The target was a VOC family protein from an unclassified Haladaptatus.

Target sequence: MIERLAFVTVYVEDQDDALDFYTNTLGFVPREDTEVAPGVRWVTVTPWAQTEVAIALEKPHDEFHGPETAARMRAQIGNATPWAYVVHDCRGTIEQLAEGNVTIRQQPAERLFGLEAVIEDLYGNPLVLVEPDEDEAE

Starting nanobody, numbered sequentially along the chain: QVQLQESGGGLVQAGGSLRLSCAASGYSLSKLGMGWYRQAPGKEREFVAAISLLGIPGYADSVKGRFTISRDNAKNTVYLQMNSLKPEDTAVYYCAANDGRENREMYWGQGTQVTVSS

Computed backbone of the complex, before any changes:
């Protein structure tokens, strides 16, 4: 029986560049950075508040993953499935990210559940930012 | 190597306020994500607040609206303004920092005690 989600993967070209962007620009926390084979690193980040589900910043390696699998992984760089992340203040967050030269794919827009925006990471992978509507009194 | 020193802890009555400071040395704060965690006796360390390099704050639900994190890169210091304090805020508060490019683990301060009496 499946019990829980352990991590999701974002494929990257350079794990140091990706780690810098995800932590220093987006505000994630570095968790793991372990060499699991010669030249192959397992690199993860999480939000500050959530440690049970990590984002793995995974670099494709021909010898480790096999050439065909590594090619499919590289094809996903910039084309990842968007994950949704809760933010405290969507409009303020987008303003600061834009000043930090982060590409804003969708400005904050009202949805049934609250505010939603979409940004891109350093490779063009989308991230959905959500501020839940907790003021339901009208 | 980054060194973090917390200050501003102490004893305060419920409903009161404290301001915690975290001074960083050995590295520029402008290159670090900064945050605060706390640990009450017999409990796991829990997230309180963080602020990104771009000045974007985030808060645990239990402190939203009461606590404010800020950073002053010129002074190499991060602040946690804690208002409307409750007895359940009693804990050791730890400053934390990360350098997403070079460090696999977070840097931690030694902690400062905050005690909120009823």
């Amino acid at each position: 029986m499946i019990e829980r989600l352990a991590f999701v993967t974002v494929y990257v070209e350079d794990q140091d560049d990706a780690l810098d962007f995800y932590t220093n620009t987006l505000g994630f926390v570095p968790r793991e950075d372990t060499e699991v084979a010669p030249g192959v690193r397992w690199v993860t980040v999480t939000p500050w508040a959530q440690t049970e589900v990590a984002i793995a910043l995974e670099k494709p390696h021909d010898e480790f993953h096999g050439p065909e699998t590594a090619a499919r992984m590289r094809a996903q760089i910039g084309n990842a499935t968007p994950w949704a992340y809760v933010v405290h203040d969507c409009r303020g967050t987008i303003e600061q990210l834009a000043e930090g030269n982060v590409t804003i794919r969708q400005q904050p827009a009202e949805r049934l559940f609250g505010l939603e925006a979409v940004i891109e990471d350093l490779y063009g992978n989308p991230l959905v930012l959500v501020e839940p509507d907790e003021d339901e009194a009208e | 190597q980054v060194q973090l020193q917390e200050s501003g802890g102490g004893l305060v009555q419920a409903g009161g306020s404290l301001r915690l400071s975290c001074a960083a040395s050995g590295y520029s704060l402008s290159k670090l994500g900064m945050g605060w965690y706390r640990q009450a006796p017999g409990k796991e360390r829990e997230f309180v607040a963080a602020i990104s390099l771009l000045g974007i704050p985030g808060y645990a639900d239990s402190v939203k609206g009461r606590f404010t994190i800020s950073r002053d890169n010129a002074k190499n210091t991060v602040y946690l303004q804690m208002n409307s304090l409750k007895p359940e805020d009693t804990a050791v508060y730890y400053c934390a920092a990360n350098d997403g490019r070079e460090n696999r683990e977070m840097y931690w301060g030694q902690g400062t005690q905050v005690t909120v009496s009823s």

All structures and effects on binding were computed, not measured.

## Mutant 1

P57F + R104D was predicted to be very harmful, so the starting nanobody remained the template, the best design so far. Its CDR3 residue R104 had formed a salt bridge with target D33, while P57 in CDR2 only grazed target H88. The mutant could not be placed reliably on the target. Charge reversal was a plausible cause, though P57F may have contributed.

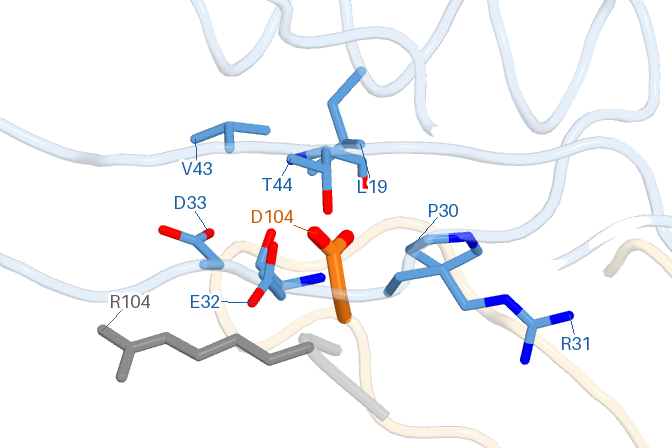
R104D overlaid on the template's pose near target P30 to D33, with the old side chain gray, the new one orange and target residues blue. Dashes in these pictures mark polar contacts in a single prediction; the description keeps to bonds found in a majority of the models.

## Mutant 2

G35D + L54Y was expected to reduce affinity sharply. G35 in CDR1 had sat at the edge of target W48, and L54 in CDR2 had rested against the target helix at Q96, L97 and G100. No credible complex emerged. Either a charge beside the tryptophan or a bulky ring against the helix could have been responsible.

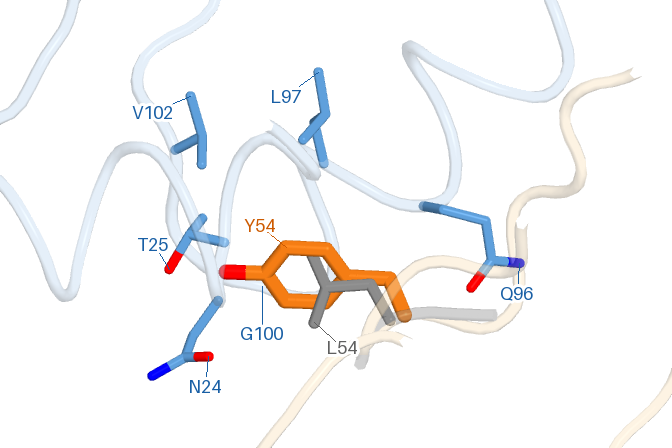
L54Y overlaid on the template's pose, with target N24, T25, Q96, L97 and G100.

## Mutant 3

E105D was predicted to be harmless, with no real gain, and was not kept. Neither acid at this CDR3 position made lasting contact with the target. Framework Y37 lost its hydrogen bond to the backbone of target W48, at no evident cost.

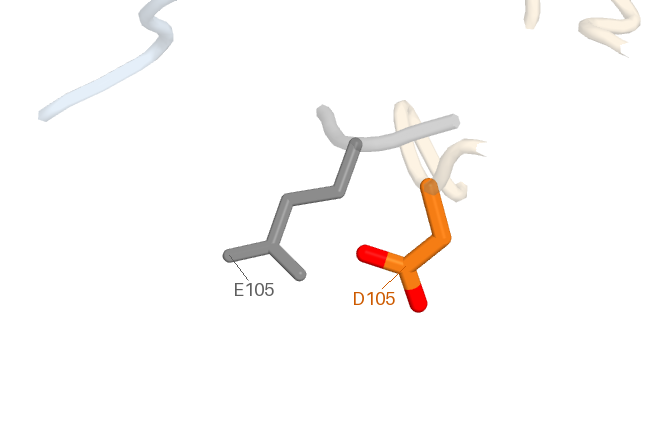
E105D, with no target residue close enough to be drawn.

## Mutant 4

I56Y made the nanobody far less likely to bind, by the model. I56 in CDR2 had nestled against T93, Q96 and L97 on one face of a target helix. With tyrosine the pose became uncertain, suggesting that this spot suited the compact, branched isoleucine better than a long ring.

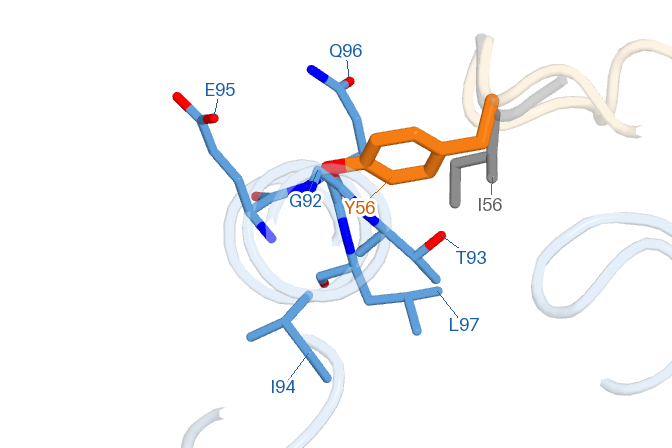
I56Y overlaid on the template's pose, with target T93, Q96 and L97.

## Mutant 5

R104E was predicted to destabilize the complex severely, and it left no dependable pose. This mutation alone removed the salt bridge with target D33 and put an acid in its place. Repulsion from the target's acidic E32 and D33 would explain both this result and that of mutant 1.

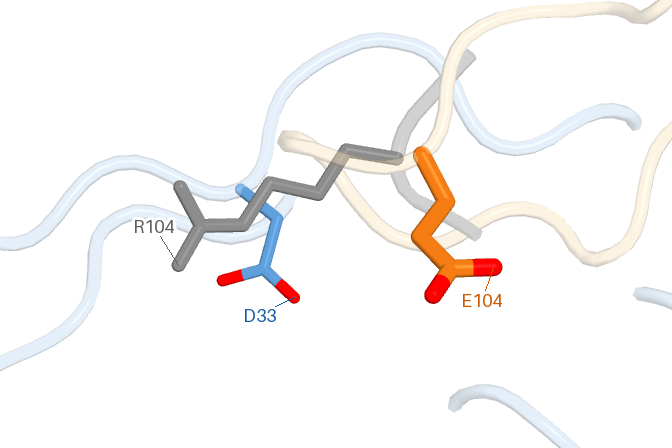
R104E overlaid on the template's pose, with target D33.

## Mutant 6

M106L was expected to enhance affinity, and the mutant became the template. In CDR3, leucine lay against target V29 and W48, just as methionine had. With the partners unchanged, the gain may have come from a less flexible side chain fitting the same hydrophobic patch.

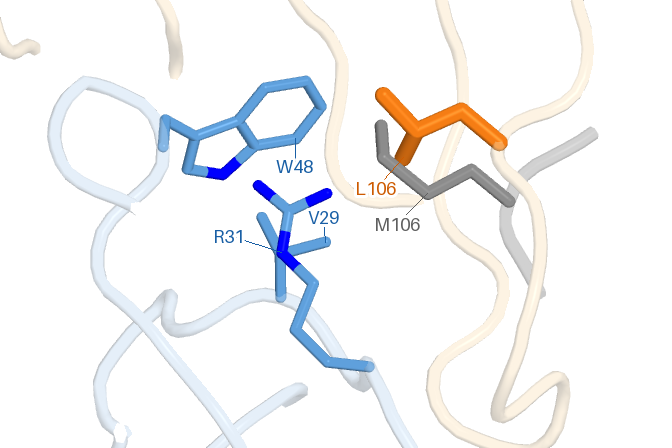
M106L with target V29, R31 and W48.

## Mutant 7

G33E + L54P + N98Y + E102S was predicted to bind far worse. In the template, N98 of CDR3 hydrogen-bonded to the backbone of target F28 and touched P30 and W48, while L54 met target T25, L97 and G100. Binder G33 and E102 only brushed the target. The model found no convincing arrangement for the mutant. Disturbing N98 or L54 seemed the likeliest cause, but the effects could not be separated.

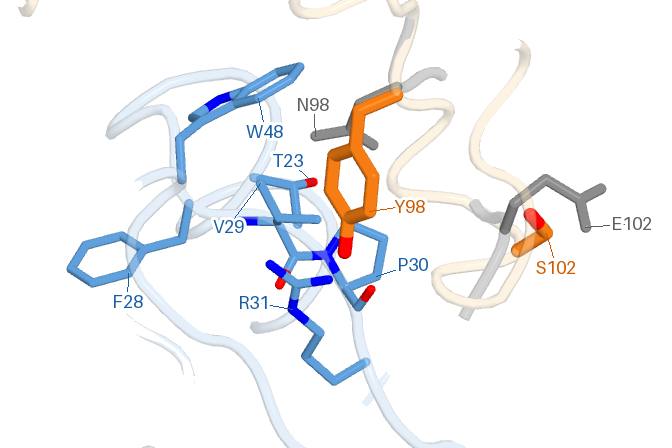
N98Y and E102S overlaid on the template's pose, with target F28, V29, P30, R31 and W48.

## Mutant 8

For L54W + N98F + E102I + R104Y, the prediction was a large loss of affinity, with no trustworthy pose. R104 by now only skimmed target P30, R31 and D33, so it had little contact to lose. Aromatic rings at binder positions 54 and 98 may have crowded sites that smaller residues already filled, and phenylalanine could not offer asparagine's side-chain hydrogen bonding.

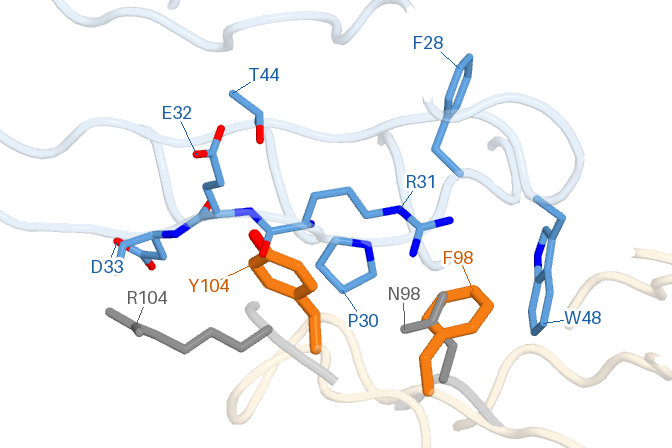
R104Y and N98F overlaid on the template's pose, with target F28, P30 to D33 and W48.

## Mutant 9

E105D, now on the template carrying M106L, was predicted to be very harmful. E105 still had no persistent partner on the target, yet the mutant could not be positioned with confidence. The contacts did not explain this. The contrast with mutant 3 showed that a mutation's predicted effect could change with its background.

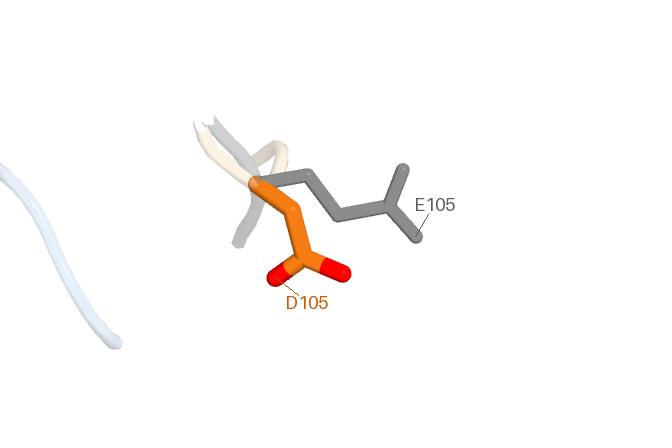
E105D, with no target residue within drawing range.

## Mutant 10

G33N + E102V was predicted to bind worse and was dropped. N33 in CDR1 gained a hydrogen bond to the backbone of target T23, where glycine had only grazed W48. V102 leaned on target D33, where glutamate had brushed P30. These new contacts did not account for the decline.

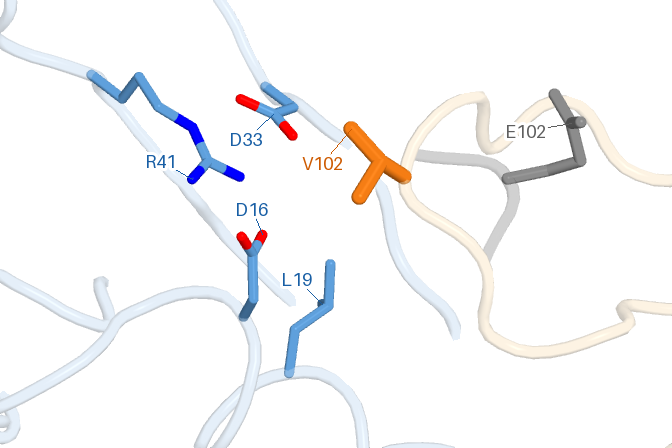
E102V with target D16, L19, D33 and R41, the old binder overlaid on the new pose.

## Mutant 11

G33N + P57L + R104P + E105D was predicted to stabilize the complex, and all four mutations entered the template. Binder N33 hydrogen-bonded to target N24 and the backbone of T23. D105 formed a salt bridge with target R31, a partner that E105 had lacked. P104 lay lightly along target P30 to D33, and L57, like the proline before it, hardly reached H88. Elsewhere, framework K64 met target H88 and L54 left target L97.

Proline may have reshaped CDR3 so that D105 could reach the arginine, since E105D alone had never been predicted to help. No single mutation could be credited, however.

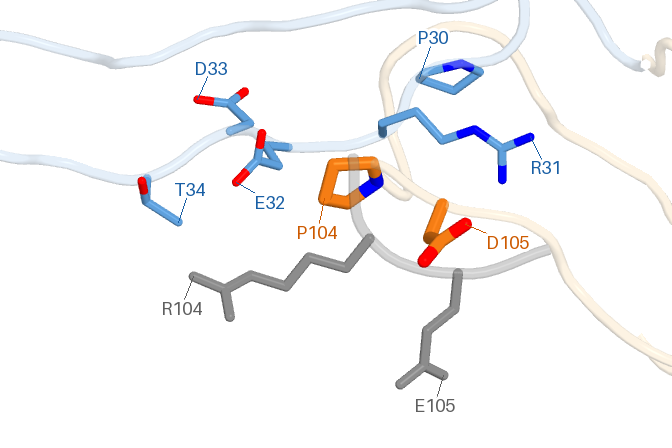
R104P and E105D beside target P30 to T34.

## Mutant 12

Y59F + D99N was predicted to be helpful and was carried forward. F59 in CDR2 kept tyrosine's contact with target H88, so the hydroxyl appeared dispensable. N99 in CDR3 stayed at the fringe of target N24, and K64 lost touch with H88. Shedding a hydroxyl or a negative charge might have made burial easier, but the contacts gave no clear reason for the gain.

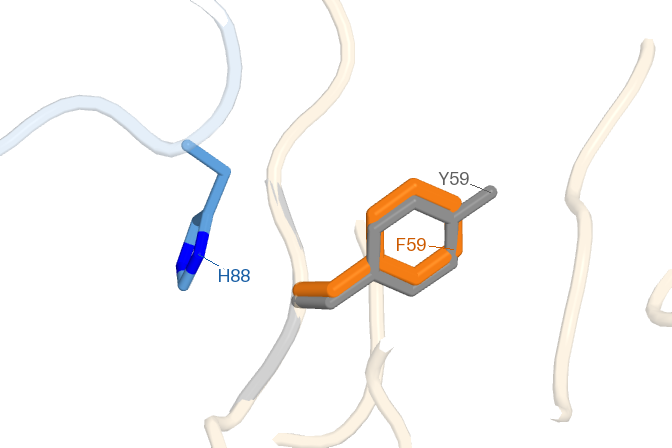
Y59F with target H88.

## Mutant 13

With G100S, the nanobody was much less likely to bind, by the model. G100 in CDR3 had only skirted target T23, N24 and P30, whereas serine pressed against L19 and T23 and hydrogen-bonded to the latter. The added contacts evidently did not compensate for something else, perhaps the loss of a backbone shape that glycine adopts easily.

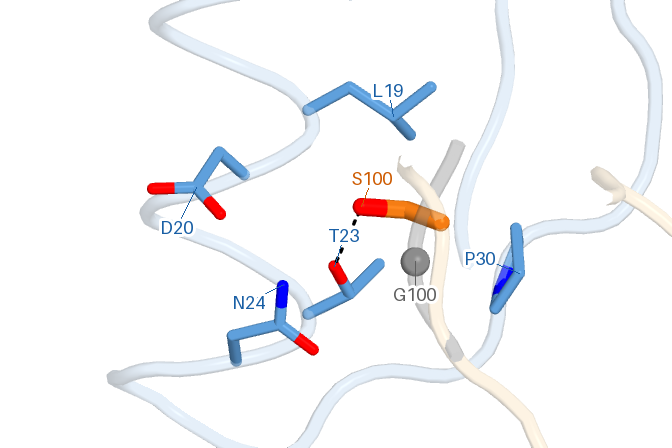
G100S with target L19, D20, T23, N24 and P30.

## Mutant 14

E102V was expected to enhance affinity and joined the template. Glutamate had held no stable contact here, while valine lay along the target strand from P30 to D33. K64 returned to target H88, and binder N33 gave up its bond to the T23 backbone. Valine probably covered the strand without bringing another negative charge near target E32 and D33. The same mutation had been part of the unfavorable mutant 10, so the CDR3 changes made since may have mattered.

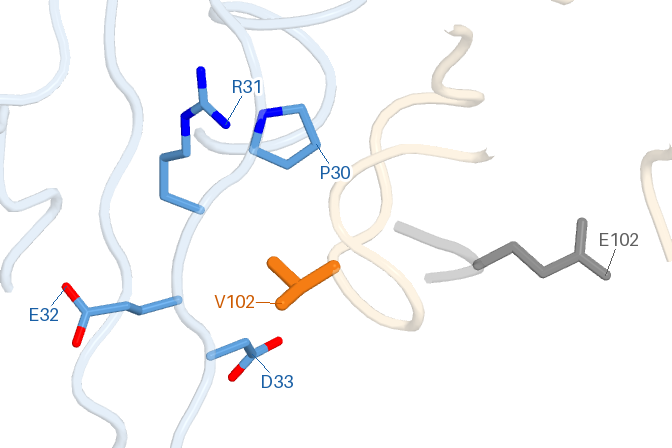
E102V with target P30 to D33, the old binder overlaid on the new pose.

## Mutant 15

L53E + L54N + G55N + N98D was predicted to destabilize the complex greatly. In CDR2, L53 and L54 had covered target N24 and T25, with G55 just reaching Q96, while N98 had rested on target P30. No reliable pose remained. Replacing both leucines with polar residues and adding acids against an already acidic protein were both plausible causes.

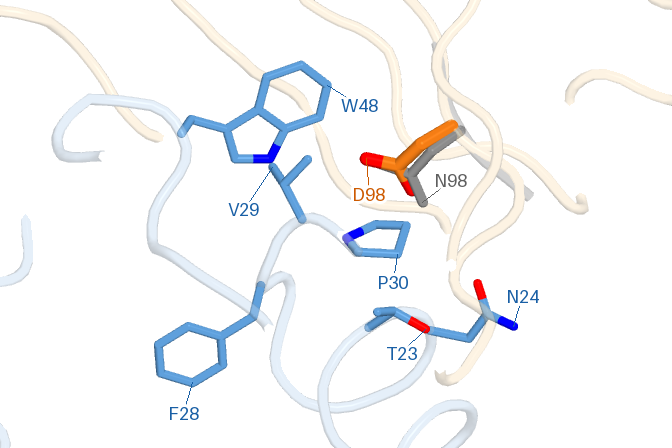
N98D overlaid on the template's pose, with target T23, N24, F28, V29, P30 and W48.

## Mutant 16

A steep drop in affinity was expected for G55L + I56L. L56 retained isoleucine's contacts with target T93, Q96 and L97 and also reached L26, while L55 remained as marginal to Q96 as glycine had been. The contacts did not explain the drop. The CDR2 turn may have needed glycine, or the helix may have favored isoleucine's shape.

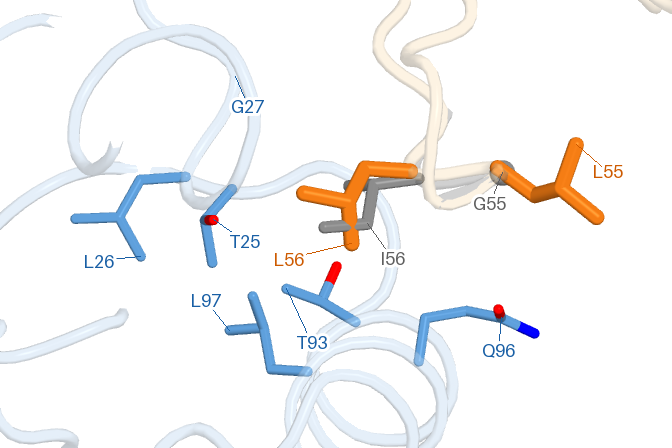
I56L and G55L with target T25, L26, T93, Q96 and L97.

## Mutant 17

G35T + L54I was predicted to bind much worse. T35 still only grazed target W48, and I54 kept leucine's contact with target T25. The losses lay elsewhere: Y37 no longer rested on W48, and D105 lost its salt bridge with target R31. One of the new side chains may have nudged the nanobody out of position.

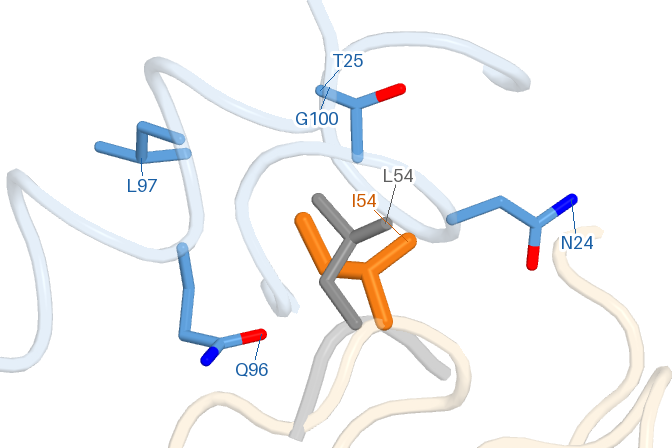
L54I with target N24, T25, Q96, L97 and G100.

## Mutant 18

M34L was predicted to be harmless but no improvement, and the template stayed as it was. Both methionine and leucine at this CDR1 position had only glancing contact with target W48, consistent with a small role at the interface.

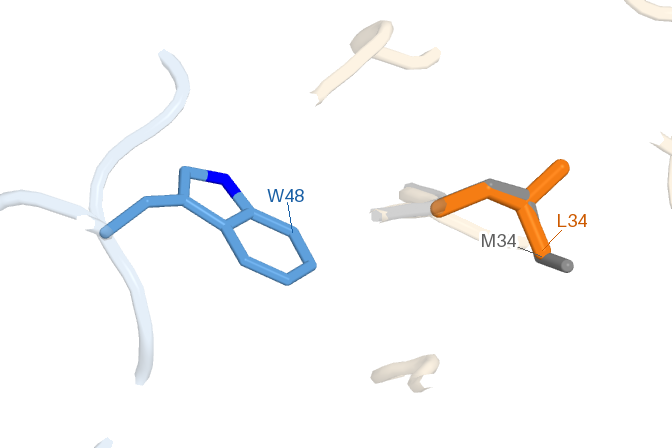
M34L with target W48.

## The final design

Mutant 14 was the best overall, carrying G33N + P57L + Y59F + D99N + E102V + R104P + E105D + M106L. It was predicted to bind far better than the starting nanobody, with a confidently modelled interface.

Final sequence: QVQLQESGGGLVQAGGSLRLSCAASGYSLSKLNMGWYRQAPGKEREFVAAISLLGILGFADSVKGRFTISRDNAKNTVYLQMNSLKPEDTAVYYCAANNGRVNPDLYWGQGTQVTVSS

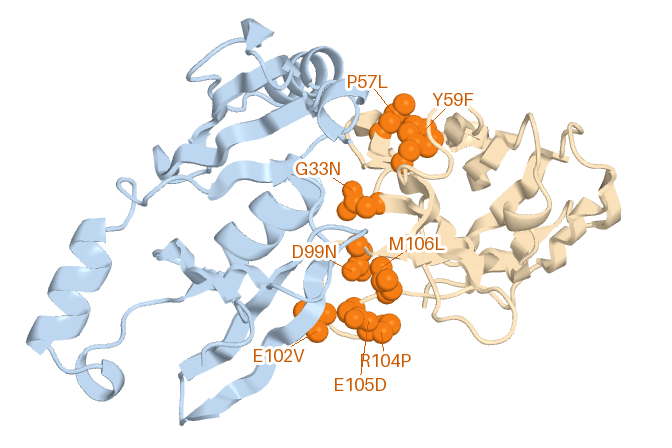
The final complex, with the target pale blue, the nanobody pale orange and the side chains that differ from the start as orange spheres.

The predictions favored a hydrophobic seat for target W48, built from binder Y37, F47, A50 and L106, with Y37 also hydrogen-bonding to its backbone. Leucine was preferred to methionine at 106, which also covered target V29. Along the adjoining target strand, the favored arrangement had asparagine at binder position 98 against P30, valine at 102 over P30 to D33, and aspartate at 105 paired with R31. That salt bridge appeared only in designs with proline at 104.

In CDR2, the model favored aliphatic side chains: L53 and L54 against target N24 and T25, and I56 against T93, Q96 and L97. Binder N33 supplied a hydrogen bond to target N24, while F59 and K64 met target H88.

The predictions argued against an acid at binder position 104, tyrosine at 56 and serine in place of glycine at 100. Every mutant that altered binder G35, L54, G55 or N98 was also predicted to bind far worse, although these positions were only changed in combinations. Extra contacts did not reliably improve predicted binding, and a mutation's value could depend on the rest of its loop.